Client: The target is a VOC domain-containing protein: MTSRFTELTIDCHDPERLAAFWCQVLDFKVIDRSEGKVEIGSWVPTVEDVRARQMPPTLLFVQVPEGKTVKNRLHLDVSPIDGSTEDEVTRLLGLGATKTDVGQGSDRNWVVMADPEGNEFDVLRTLAPQT

The starting nanobody, numbered sequentially along its chain, is: EVQLVESGGGLVQPGGSLRLSCAASGGNIDIRIMGWFRQAPGKEREFVAAIDWKDGSTAYADSVKGRFTISADNSKNTAYLQMNSLKPEDTAVYYCAKISGSHPSDWGQGTLVTVSS

Where does it sit?

Consultant: The structures and binding changes here are a computational model's predictions, not observations. The site combines a hydrophobic helical patch at target V47 and V50 with acidic strand residues E7, D32 and E39. Binder I33, F47, A50, A59 and I99 cover the patch, while CDR3 reaches toward the acids.

Client: What do D30N in CDR1 and S100R in CDR3 do?

Consultant: Predicted affinity rises, and this candidate becomes the parent. S100 hydrogen-bonds to target D32 and E39, whereas arginine forms salt bridges with E7 and E39 and lies against D32 and L60. N30 removes a negative charge near target D32 and hydrogen-bonds to the R33 backbone. Both substitutions plausibly suit an acidic surface.

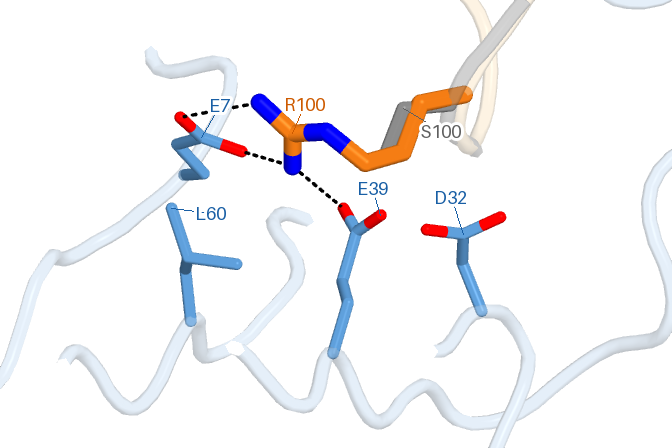
S100R with target E7, D32, E39 and L60, showing the old side chain in gray, the new in orange and the target in blue. These views use one predicted model apiece and draw its polar contacts as dashes; the text counts only contacts that most of the models share.

Client: What about R100V, S102L and H103Q, all in CDR3?

Consultant: They are computed to be strongly unfavorable, and no reliable pose emerges. Valine cannot keep the arginine's salt bridges, and leucine puts a hydrophobic group where serine meets target D49. Either might contribute.

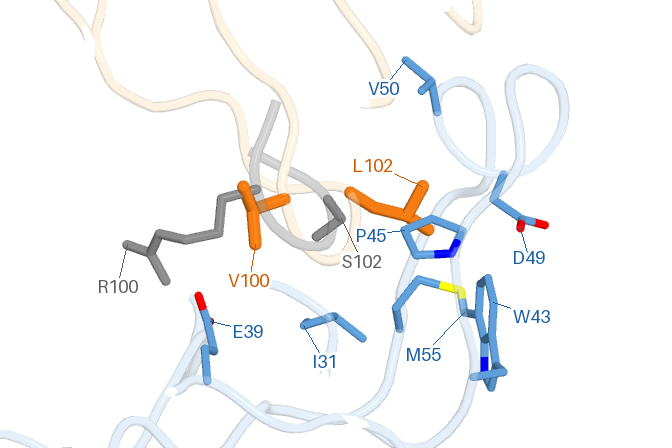
S102L and R100V, with target residues including E39, D49 and M55.

Client: And N30R and R100S, with D55S in CDR2?

Consultant: This candidate is predicted to bind more weakly. Serine trades the salt bridges for hydrogen bonds to target D32 and E39, and R30 loses the bond to the target's R33 backbone. Those seem the likelier causes, since binder position 55 makes no lasting contact either way.

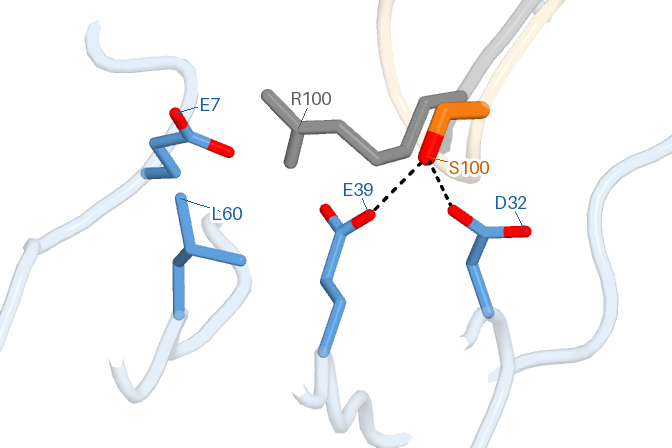
R100S beside target E7, D32, E39 and L60.

Client: How does A50Q in CDR2 fare with R100N?

Consultant: Predicted affinity falls sharply, and the binder's placement is uncertain. Binder A50 rests on target V47, where a longer, polar glutamine may fit poorly. Asparagine also lacks the charge that pairs with target E7 and E39.

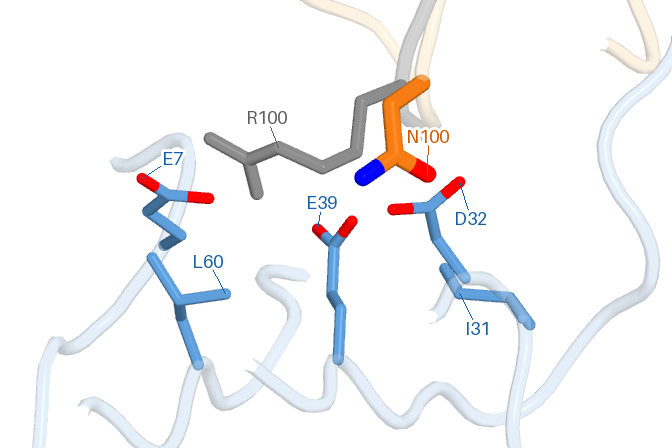
R100N laid onto the parent's pose, near target E7, D32 and E39.

Client: Suppose we combine D52N in CDR2 with R100G and H103R.

Consultant: That is computed to be favorable, and all three join N30 in the new parent. Glycine gives up the salt bridges at 100, but position 103 goes from resting on target T6 to pairing with E7. N52, like the aspartate, only grazes target V47.

Elsewhere, binder R32 gains contacts with target V44 and P45, while binder Y60 loses its backbone bond to target R51. In this parent, the G101 and S102 backbones bond to target E39, and the S102 side chain to E7 and E39. Glycine may let the loop settle against the acids, though no substitution can be credited alone.

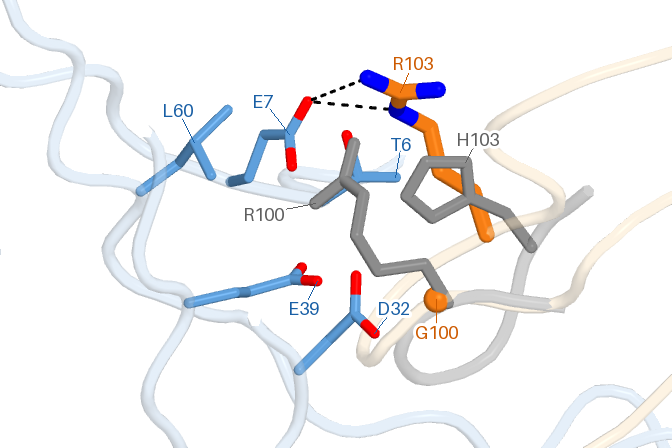
R100G and H103R with target T6, E7, D32, E39 and L60.

Client: What happens with K98W and G100L in CDR3?

Consultant: They are expected to hurt badly. Tryptophan cannot replace the salt bridge from K98 to target D32, and leucine may crowd the loop near target I31 and E39. Without a dependable pose, this remains inference.

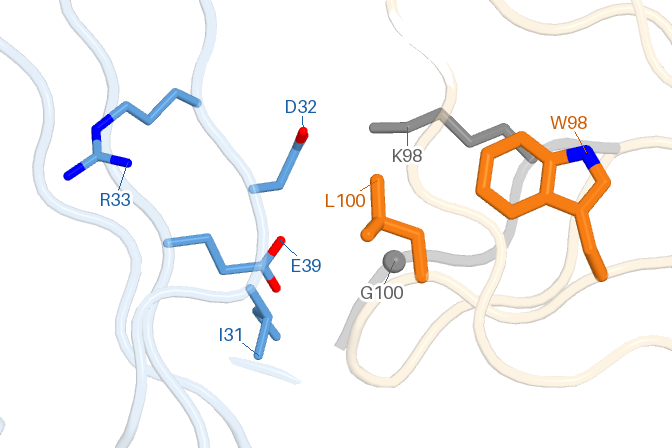
G100L and K98W near target I31, D32, R33 and E39.

Client: How about I33V, S57V and S102N, one in each CDR?

Consultant: The candidate is predicted to bind far more weakly, with no trustworthy arrangement. Valine shortens a side chain that spans target T46, V47 and V50, and asparagine may not reproduce the hydrogen-bond geometry of S102. Binder S57 has little contact to lose.

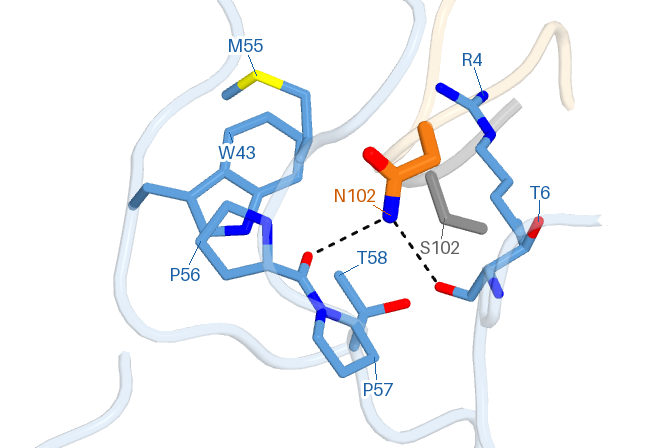
S102N among target residues including T6, M55 and T58.

Client: What of binder T58F in CDR2 with G101H in CDR3?

Consultant: Predicted affinity falls steeply. Histidine lies against target I31, E39, P45, M55 and T58 and bonds to the P56 backbone. However, binder S102 loses its bond to target E7 and its backbone bond to E39, so the added packing seems to displace a useful neighbor. Binder position 58 only brushes target V47, before and after.

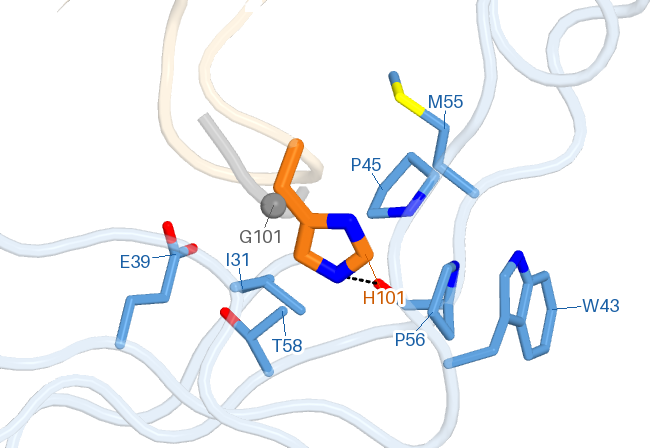
G101H with target residues including I31, E39, M55 and P56.

Client: And A50L with K98P?

Consultant: That pair is computed to be highly unfavorable, and the complex cannot be placed with confidence. Proline removes the charge facing target D32 and restricts the backbone. Leucine suits target V47 chemically but, like glutamine, may be too large for the space.

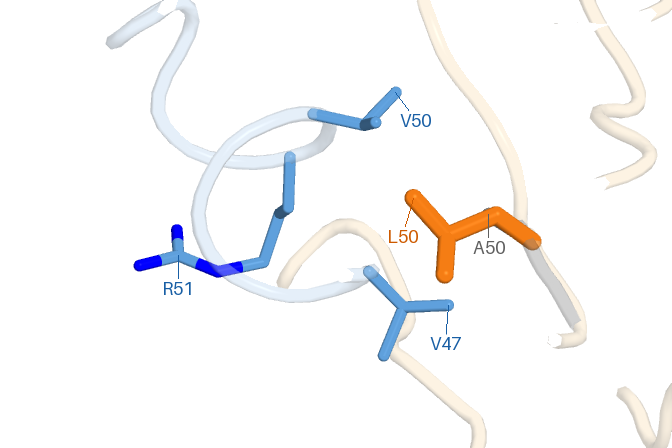
A50L laid onto the parent's pose, beside target V47, V50 and R51.

Client: What follows from N30R and G101W, plus I51M in CDR2?

Consultant: Predicted affinity falls a long way. Tryptophan spreads over target I31, W43, P45 and their neighbors, but binder S102 again loses its backbone bond to target E39. Binder positions 30 and 32 also lose their bonds to the target backbone, while M51 stays marginal. Broad packing apparently fails to repay those losses.

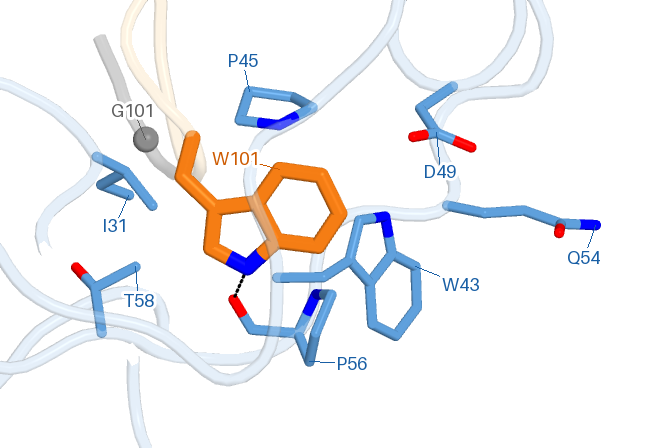
G101W with target residues including I31, W43, P45 and P56.

Client: What do G101A and R103H give?

Consultant: They are expected to hurt greatly. Alanine loses glycine's backbone bond to target E39 and makes only glancing contacts. Histidine, usually uncharged, rests on target T6 instead of pairing with E7. Even a methyl group at 101 may disturb the loop, but its effect cannot be separated from the lost salt bridge.

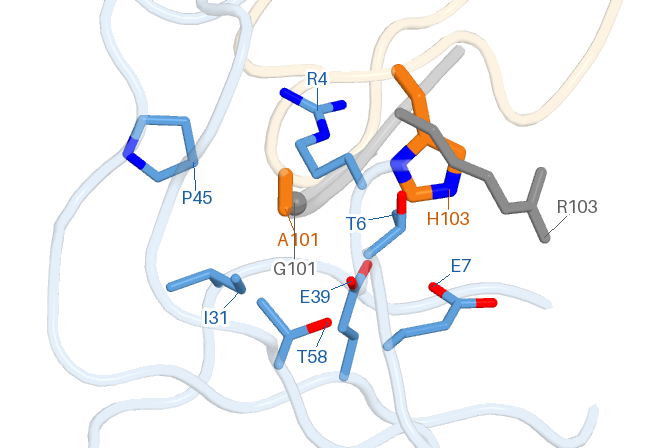
G101A and R103H with target residues including T6, E7 and E39.

Client: Consider R32L and I33R in CDR1, with S102Y.

Consultant: This candidate is predicted to bind much more weakly, and its new contacts are unresolved. In the parent, R32 bonds to the target's P45 backbone and I33 covers the hydrophobic patch. Arginine at 33 would bring charge to that patch, and tyrosine is probably too long to mimic serine beside target E7 and E39.

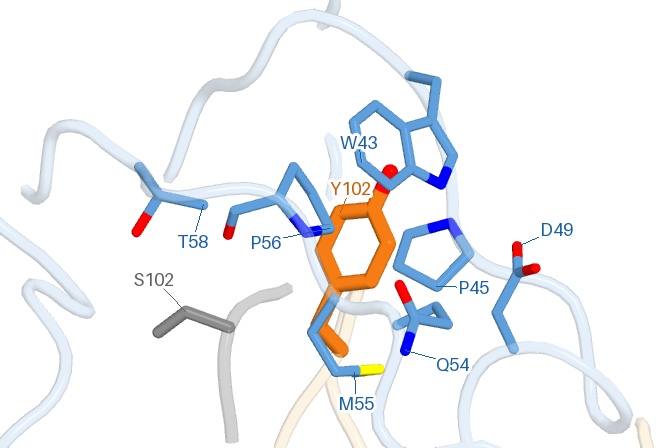
S102Y laid onto the parent's pose, near target W43, P45, M55 and T58.

Client: How do binder T58L and I99Y compare with the parent?

Consultant: They are computed to be very unfavorable, with no convincing pose. I99 in CDR3 sits against target V50, where a larger aromatic ring may not fit. Binder T58 hardly reaches the target, although an effect there cannot be excluded.

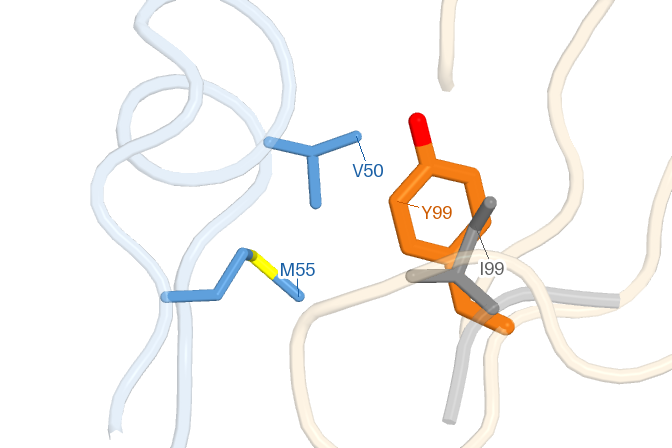
I99Y laid onto the parent's pose, beside target V50 and M55.

Client: What about G101A, S102G and R103H together?

Consultant: Predicted affinity falls markedly. A101 finds a backbone bond to target R4 and packs against target T58, but this stretch loses its hydrogen bonds and salt bridge to E7 and E39. The new contacts appear to be a poor exchange.

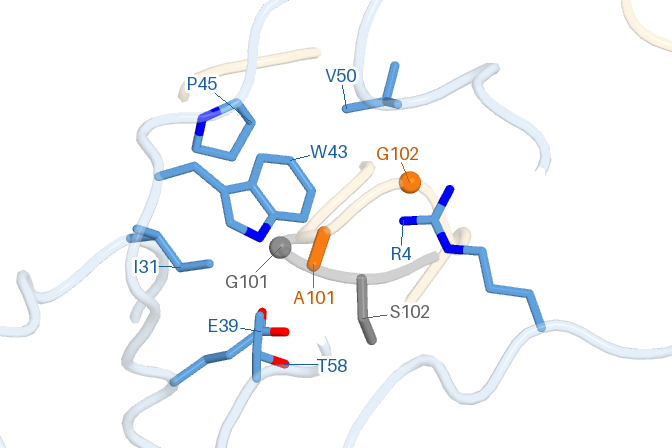
G101A and S102G with target residues including R4, E39 and T58.

Client: And S57F with S102A?

Consultant: They are expected to hurt, though less severely. Alanine touches target M55 but has no hydroxyl, and the bonds to target E7 and E39 disappear. F57, like serine, only skims target V47, which points to position 102 as the likelier cause.

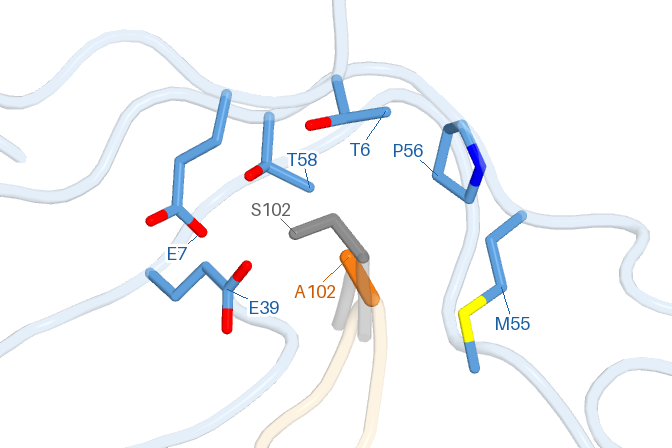
S102A with target residues including E7, E39 and M55.

Client: What is the outcome for N30E, S102G and R103H?

Consultant: The candidate is predicted to bind far more weakly. E30 swaps a hydrogen bond for a salt bridge with target R33, and the G102 backbone bonds to target R4. Yet positions 102 and 103 lose their hold on target E7 and E39, which probably outweighs those gains.

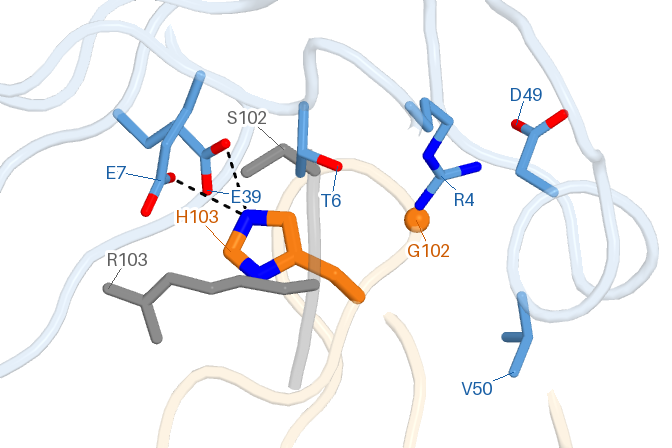
S102G and R103H, with the parent laid onto the new pose, near target R4, T6, E7 and E39.

Client: Which design comes out best overall?

Consultant: The one carrying D30N, D52N, S100G and H103R: EVQLVESGGGLVQPGGSLRLSCAASGGNINIRIMGWFRQAPGKEREFVAAINWKDGSTAYADSVKGRFTISADNSKNTAYLQMNSLKPEDTAVYYCAKIGGSRPSDWGQGTLVTVSS

It is predicted to bind far more tightly than the start, with moderate confidence in the modelled interface.

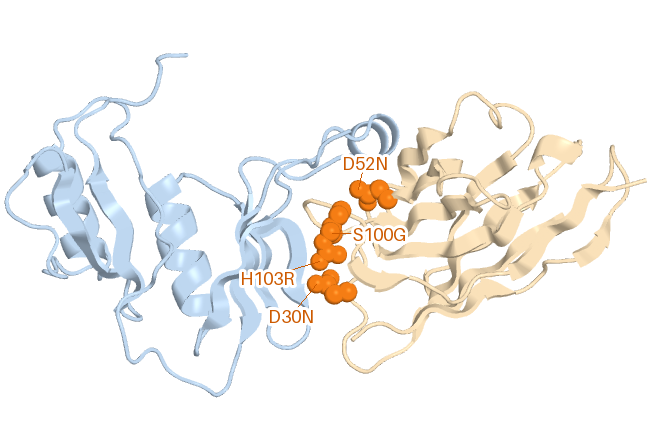
The whole final complex, with the target pale blue, the binder pale orange and side chains that differ from the start as orange spheres.

Client: So what does this target want from a binder?

Consultant: The predictions favor hydrophobic cover for target V47 and V50, from binder I33, F47 and I99 and the small A50 and A59. At the acidic strands, they favor positive K98 and R103 facing target D32 and E7, with a compact G100, G101 and S102 stretch hydrogen-bonding to E7 and E39. Binder N30 and R32 add polar bonds to the target backbone.

Because the substitutions come in groups, rules for single positions are inferences. Still, the predictions argue against enlarging binder positions 50, 99 or 101, putting charge on the hydrophobic patch, replacing S102, or trading the bonds to the target's acids for extra packing.